# A nanobody against an archaeal cupin domain

The nanobody covers a patch of strands and loops on an archaeal cupin domain-containing protein, where exposed hydrophobic side chains lie among lysines and a glutamate. All structures and effects described here are computed predictions, and none has been tested at the bench.

Target sequence: MEDVVVVRKGESKKTINLGAGPIRLLAKSETLEGMTVEIEPGKGIPKVYSHEGEEIRIVLEGEIEVEVSGKKYLLKQGDVMWQKSKLLHKIRNPGKKKAVYFSVDIPPSLEW

Starting nanobody: EVQLVESGGGLVQAGGSLRLSCVASGIIISKHVLAWYRQPPGNERDWVATIGGDETLYADSVKGRFTVSRDNAKNTLYLQMNSLEPEDTATYYCWDYKFDIWGQGTLVTVSS

The two are predicted to dock like this:
């Protein structure tokens, strides 16, 4: 892996789809992992596990609803959310247009 | 070591039913996001269904006919396939999101 990696808009190192839209894996190092997640209108990303660390996300398009430990937060374009990764969370798109957010996990949470 | 092993495939007449199993080791399936994919002969692997937590998602082509479920005591993921059509003929794979691990696949052939 090079010391510098550029991923152009719409591209990814790996794309995964769980049924709610593409999850684009962008970058991974020993210390962090970055991805964009696109969520179709009215759909949500299932998530049922926790892990050590922290994560930060910013909404690039549309809006997302993040439920963390039973509390719901509505994030609009440009809003940023940080959380400890031990807190279970669910993310969905409550709107009628696609939503996109960028997320960084510290440390990485996926094995790719 | 994480392993996923599918079974239950076979030859079935159109309109019939079949239940696929995916036995997991090295993970606790109730704490993971798991999916079924299928690869029709000569084609790309297609997403079929996802289960994570108490949420399930289905491809439009299988909604109402296929049901994904888990038996946590047996650490086993199931895909119940009803009203099978020849277009459902494919090798079916289970997949773990966190580890990006696939099973070996099980072949389902639906004859008319």

Numbering runs sequentially along each chain, without an antibody scheme. At the outset, binder Val33, Trp47, Thr50, Trp95 and Tyr97 surround target Leu18, while CDR2 lies against target Pro46 and CDR3 reaches target Ser109 to Glu111. Each mutant is built on, and compared with, the incumbent, the best design so far.

1. D54S with F99H makes the modelled interaction much weaker. Asp54 in CDR2 forms a salt bridge with target Lys90, and Phe99 in CDR3 rests against target Glu111. Serine gives up the charge, but the mutant cannot be placed reliably, so the damage is hard to assign.

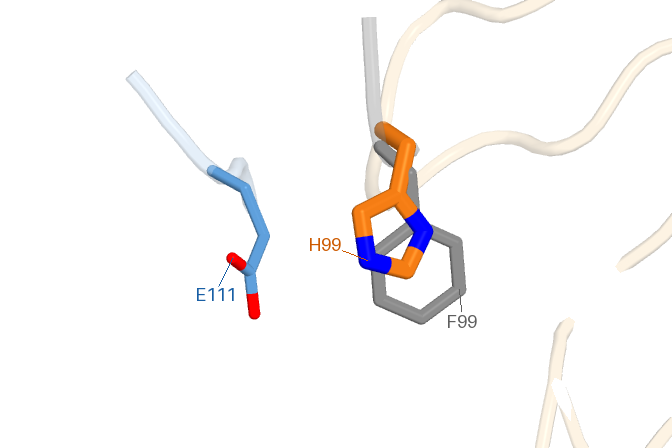
F99H beside target Glu111, with the old side chain gray, the new one orange and the target blue. The close-ups each come from a single predicted structure, whose polar contacts are dashed; some don't hold up in repeat predictions, and the text doesn't count them.

2. V33R and F99Y weaken the modelled interaction sharply, leaving no dependable pose. Val33 in CDR1 sits against target Leu18 and Pro46. A long, charged arginine probably suits that nonpolar spot poorly, although the tyrosine may contribute.

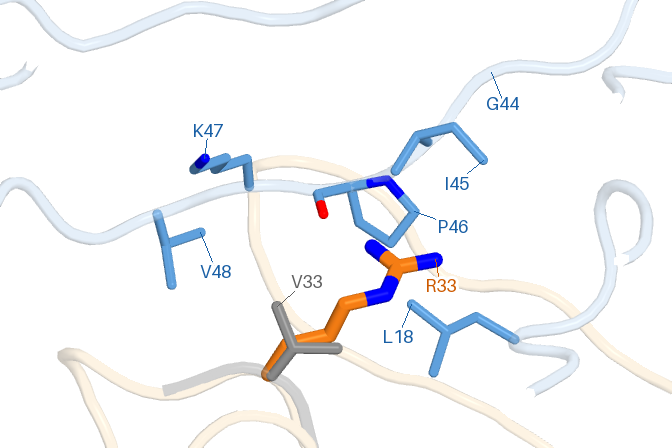
V33R, laid onto the earlier pose, near target Leu18, Pro46 and Lys47.

3. With T50Y, G53Y and F99H, the modelled interaction is far weaker and the pose uncertain. Thr50 in CDR2 touches target Leu18 and hydrogen-bonds to its backbone, whereas Gly53 has no consistent partner. A tyrosine ring is unlikely to reproduce threonine's short-range bond.

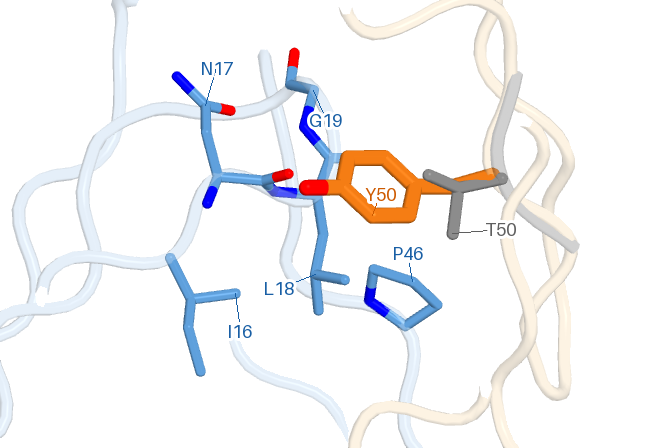
T50Y, laid onto the earlier pose, near target Leu18, Gly19 and Pro46.

4. K31N, V33I and L57I strengthen the modelled interaction, and this mutant becomes the incumbent. Ile33 keeps target Leu18 and trades Pro46 for Lys47, while position 31 still only grazes target Tyr49. In CDR2, Ile57 holds target Pro46 but loses Gly19, and binder Tyr97 leaves target Ile23. A slightly larger branched residue at 33 may fit better, but the contacts do not clearly explain the gain.

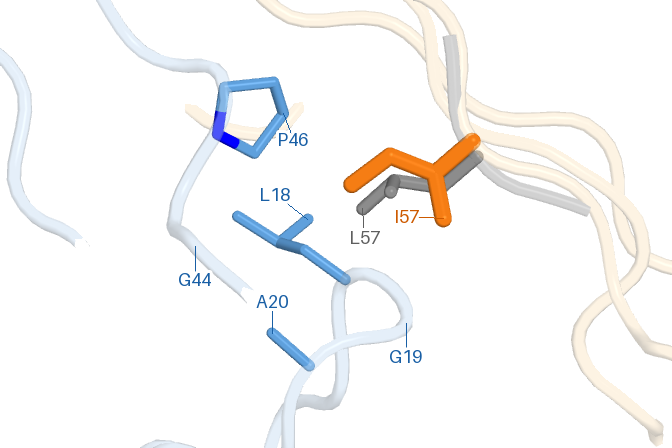
L57I beside target Gly19 and Pro46.

5. E55I plus F99S leaves the modelled interaction much weaker. Ile55 in CDR2 still meets target Pro46 but cannot make the glutamate's salt bridge to target Lys90, and Ser99 hardly reaches target Glu111. The lost charge pair is a plausible cause, though it is not tested alone.

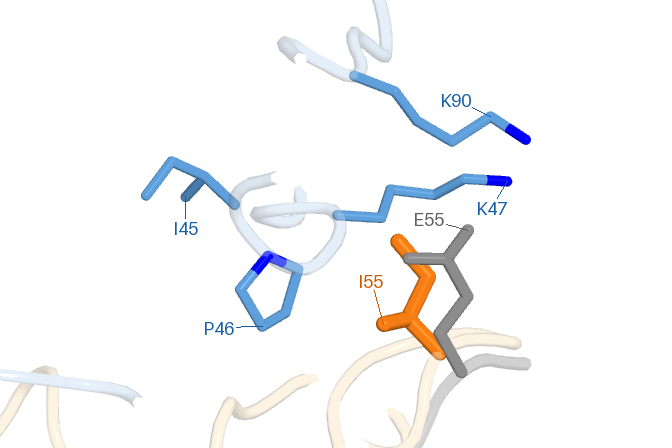
E55I beside target Pro46, Lys47 and Lys90.

6. The pair I33M and T50L greatly weakens the modelled interaction, and no pose is convincing. Both original residues touch target Leu18. Their replacements are hydrophobic, but leucine lacks the hydroxyl for bonding to the target backbone, and methionine lacks isoleucine's compact branching.

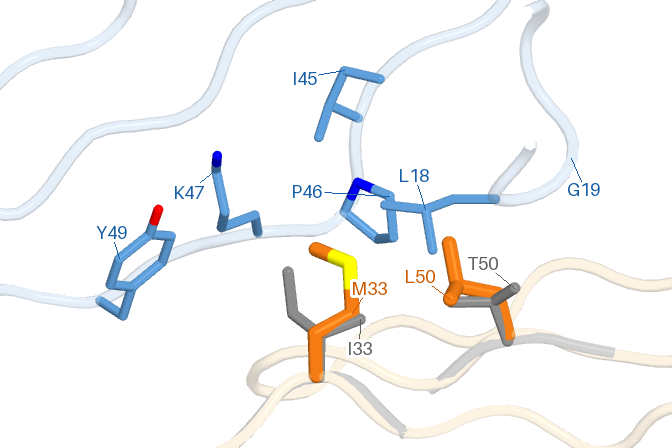
I33M and T50L, laid onto the earlier pose, near target Leu18, Pro46 and Lys47.

7. T50L, W95L and K98N also give a far weaker modelled interaction, without a settled pose. Besides losing the threonine hydroxyl, this mutant removes the broad CDR3 indole covering target Ile16 and Leu18. Lys98 bonds to target Glu111 backbone to backbone, which asparagine could in principle preserve.

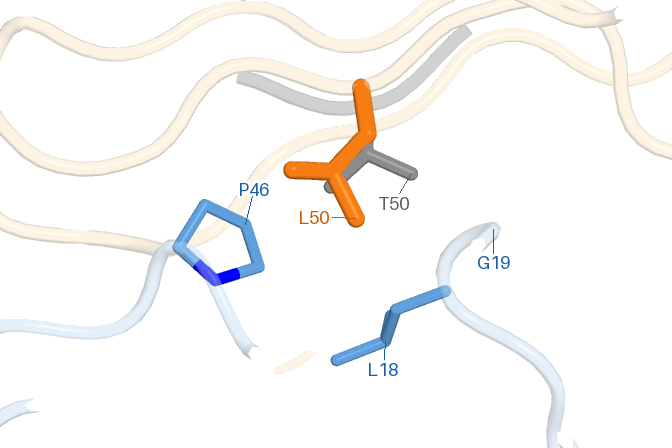
T50L, laid onto the earlier pose, near target Leu18 and Gly19.

8. Under Y97L and F99L, the modelled interaction gets weaker. Tyr97 in CDR3 spans target Ile16, Leu18 and Leu110, whereas leucine retains only Ile16. Leu99 merely brushes target Glu111. The aromatic ring at 97 appears to bridge side chains that leucine cannot reach together.

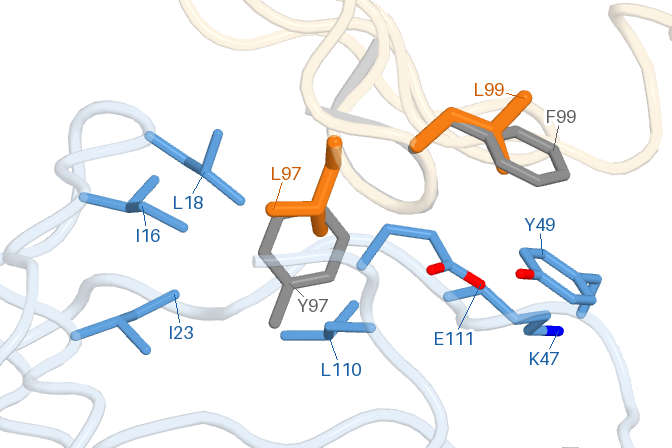
Y97L and F99L beside target Ile16, Leu18, Leu110 and Glu111.

9. N31F, I33W and F99N weaken the modelled interaction severely, and the placement becomes unreliable. Asn31 only skims target Tyr49, but Ile33 fits against target Leu18 and Lys47, where tryptophan may be too bulky. Phe99's contact with target Glu111 is also at stake.

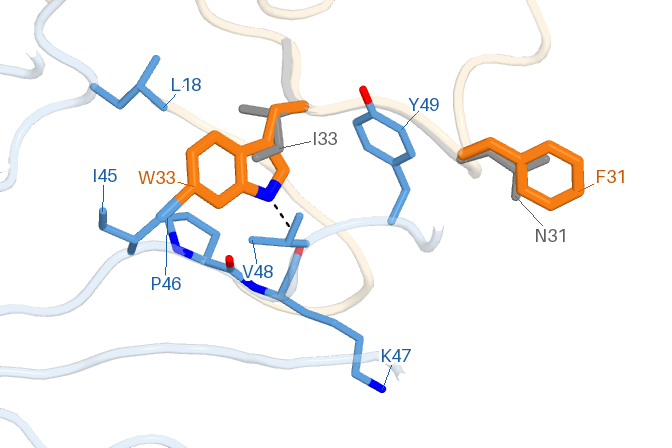
I33W and N31F near target Leu18, Lys47 and Tyr49.

10. Combining T50W with W95F makes the modelled interaction much weaker, with no trustworthy pose. Both positions border target Leu18. One gains considerable bulk and loses its hydroxyl while the other shrinks, and either change could spoil the fit.

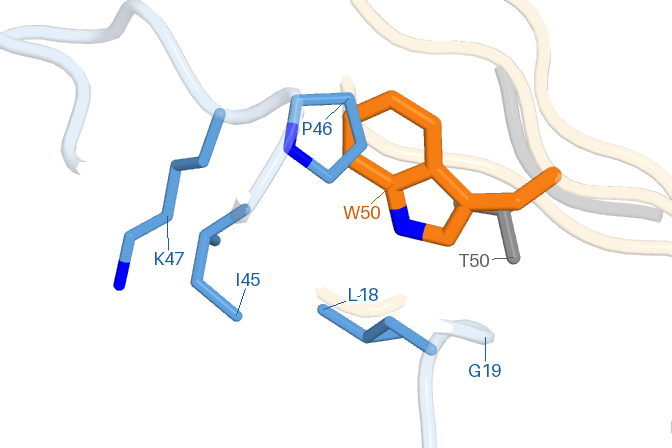
T50W, laid onto the earlier pose, near target Leu18 and Pro46.

11. G52D and F99V produce a far weaker modelled interaction and an unresolved pose. Gly52 in CDR2 lies just within reach of target Pro46, so aspartate may crowd it or strain the binder's loop. Valine meanwhile removes the ring beside target Glu111.

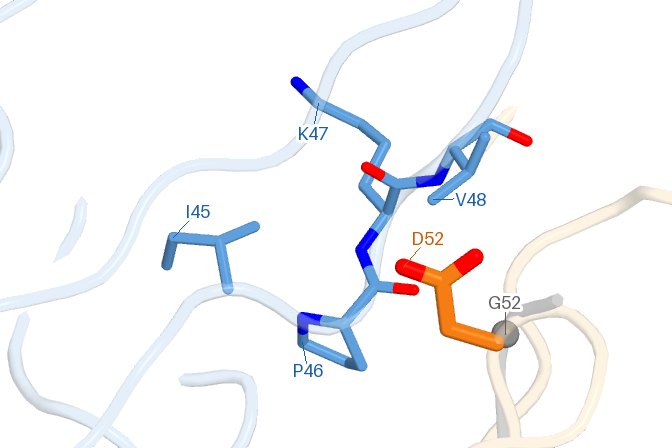
G52D, laid onto the earlier pose, near target Pro46 and Lys47.

12. With G52F and Y97L, the modelled interaction weakens greatly. Phe52 makes new contact with target Pro46 and Lys47, while Leu97 keeps target Ile16 and Leu110 but loses Leu18. Added contact at 52 does not rescue the mutant, and may itself disturb the fit.

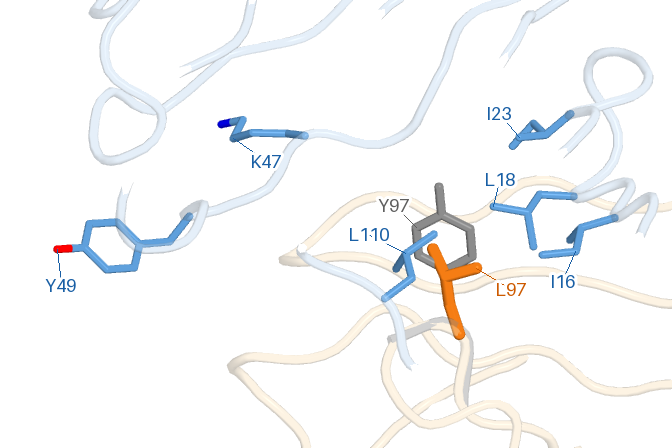
Y97L beside target Ile16, Leu18 and Leu110.

13. I33L, Y97H and D100N leave a much weaker modelled interaction and a doubtful pose. Leucine changes the branching beside target Leu18, histidine offers the hydrophobic patch a smaller, more polar ring, and asparagine cannot keep the salt bridge from CDR3 Asp100 to target Lys14. Their effects cannot be separated.

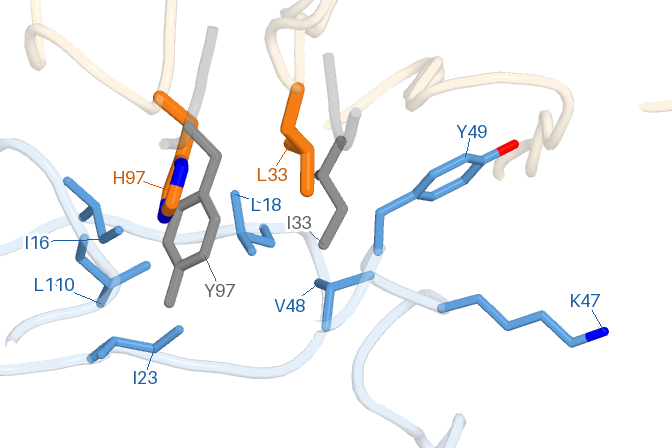
Y97H and I33L near target Ile16, Leu18 and Leu110.

14. I57Y with D100G makes the modelled interaction stronger, giving a new incumbent. Tyr57 stays against target Pro46, a good partner for an aromatic ring. Gly100 gives up the salt bridge to target Lys14 and lightly touches target Trp112, while binder framework residues Tyr37 and Trp102 gain contact with target Ile16. Glycine may let the hydrophobic surfaces settle together, though neither substitution is isolated.

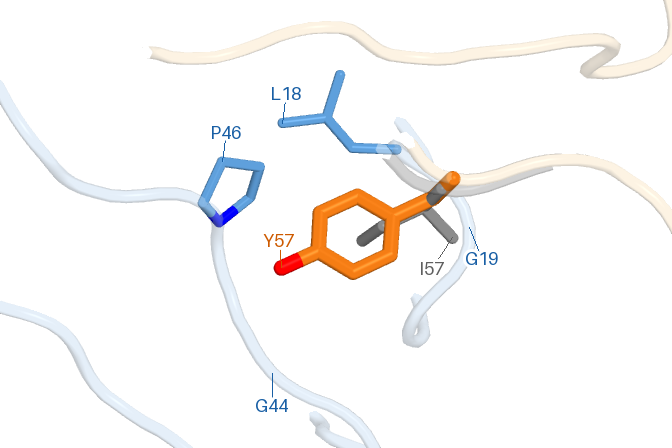
I57Y beside target Gly19 and Pro46.

15. Y97L and G100D weaken the modelled interaction markedly. In the incumbent, Tyr97 meets target Leu18, Leu110 and Trp112, with a backbone hydrogen bond to the last; Leu97 meets only Ile16 and Leu110. Asp100 restores the salt bridge to target Lys14, but binder Tyr37 and Trp102 lose target Ile16, and binder Trp95 loses target Trp112. The charge pair seems a poor exchange for that packing.

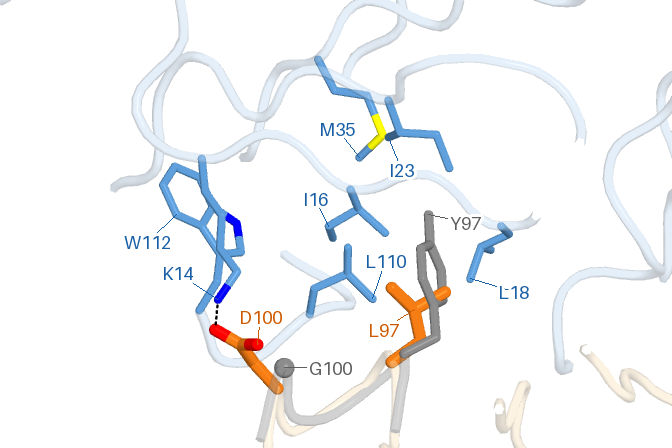
Y97L and G100D beside target Lys14, Ile16, Leu18, Leu110 and Trp112.

16. N31K, T50G and Y57P make the modelled interaction far weaker, and no clear pose emerges. Asn31 now rests against target Tyr49. Glycine removes the side chain bonded to the backbone of target Leu18, and proline replaces the ring against target Pro46 and may distort CDR2.

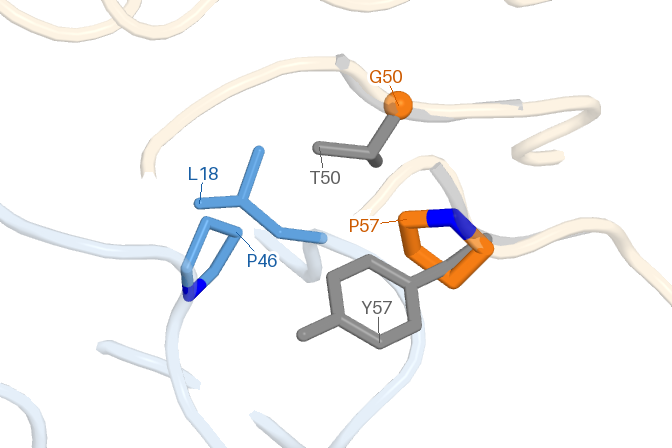
Y57P and T50G, laid onto the earlier pose, near target Leu18 and Pro46.

17. For T50D, Y97Q and G100N, the modelled interaction is much weaker and the placement uncertain. Aspartate brings charge beside target Leu18 and, when ionized, cannot donate threonine's hydrogen bond. Glutamine removes the aromatic face against target Leu110 and Trp112, and asparagine adds bulk near that tryptophan.

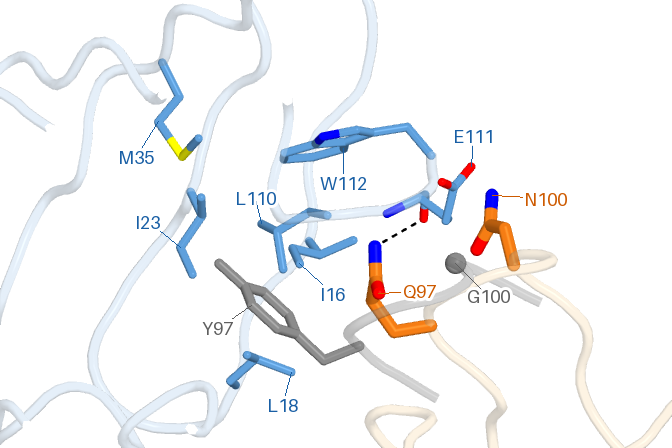
Y97Q and G100N near target Leu18, Leu110 and Trp112.

18. G53L and F99V yield a stronger modelled interaction, and both are carried forward. Leu53 has no lasting target contact, and Val99 only grazes target Glu111 and Trp112. Binder Asp54 gains a salt bridge to target Lys47, while binder Lys98 loses its bond to the backbone of target Ser109. The benefit may be indirect, through loop shape. Valine's acceptance here casts suspicion on G52D in mutant 11, although the backgrounds differ.

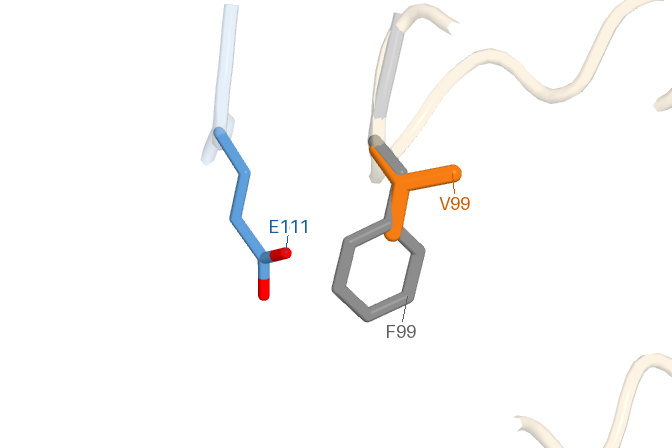
F99V beside target Glu111.

Mutant 18 is the best design overall, with a confidently predicted interface and a far stronger modelled interaction than the start. It carries K31N, V33I, G53L, L57Y, F99V and D100G.

Final nanobody: EVQLVESGGGLVQAGGSLRLSCVASGIIISNHILAWYRQPPGNERDWVATIGLDETYYADSVKGRFTVSRDNAKNTLYLQMNSLEPEDTATYYCWDYKVGIWGQGTLVTVSS

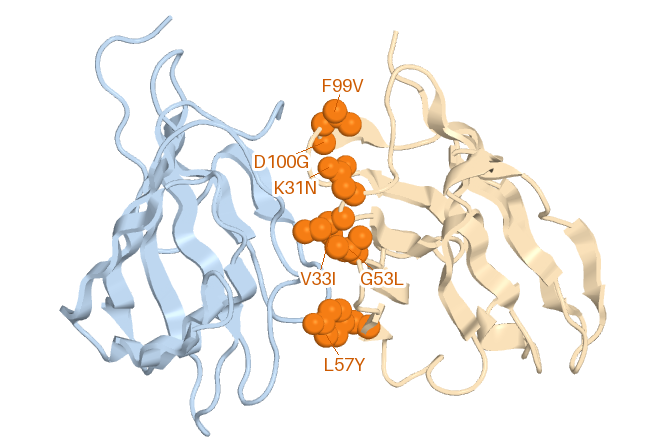
The final complex, with the target pale blue, the binder pale orange and side chains that differ from the start as orange spheres.

The predictions favor a binder that encloses target Leu18 and covers Ile16, Leu110 and Trp112 with large aromatics, chiefly binder Trp95 and Tyr97, supported by framework Tyr37, Trp47 and Trp102. They favor a compact, beta-branched hydrophobe at binder position 33 and threonine at 50, which bonds to the target backbone. Toward the edge, binder Tyr57 lies on target Pro46, binder Asp54 and Glu55 pair with target Lys47 and Lys90, and binder Lys98 makes a backbone bond with target Glu111. Position 99 need not be aromatic, and glycine at 100 is compatible with a stronger modelled interaction despite the lost salt bridge.

The changes to avoid are replacing Thr50, shrinking Trp95 or Tyr97, putting long or bulky residues at 33, adding a side chain at 52, and removing the CDR2 acids. Every mutant combines substitutions, so these preferences are inferences, best supported at positions 50 and 97, where varied replacements all accompany a weaker modelled interaction.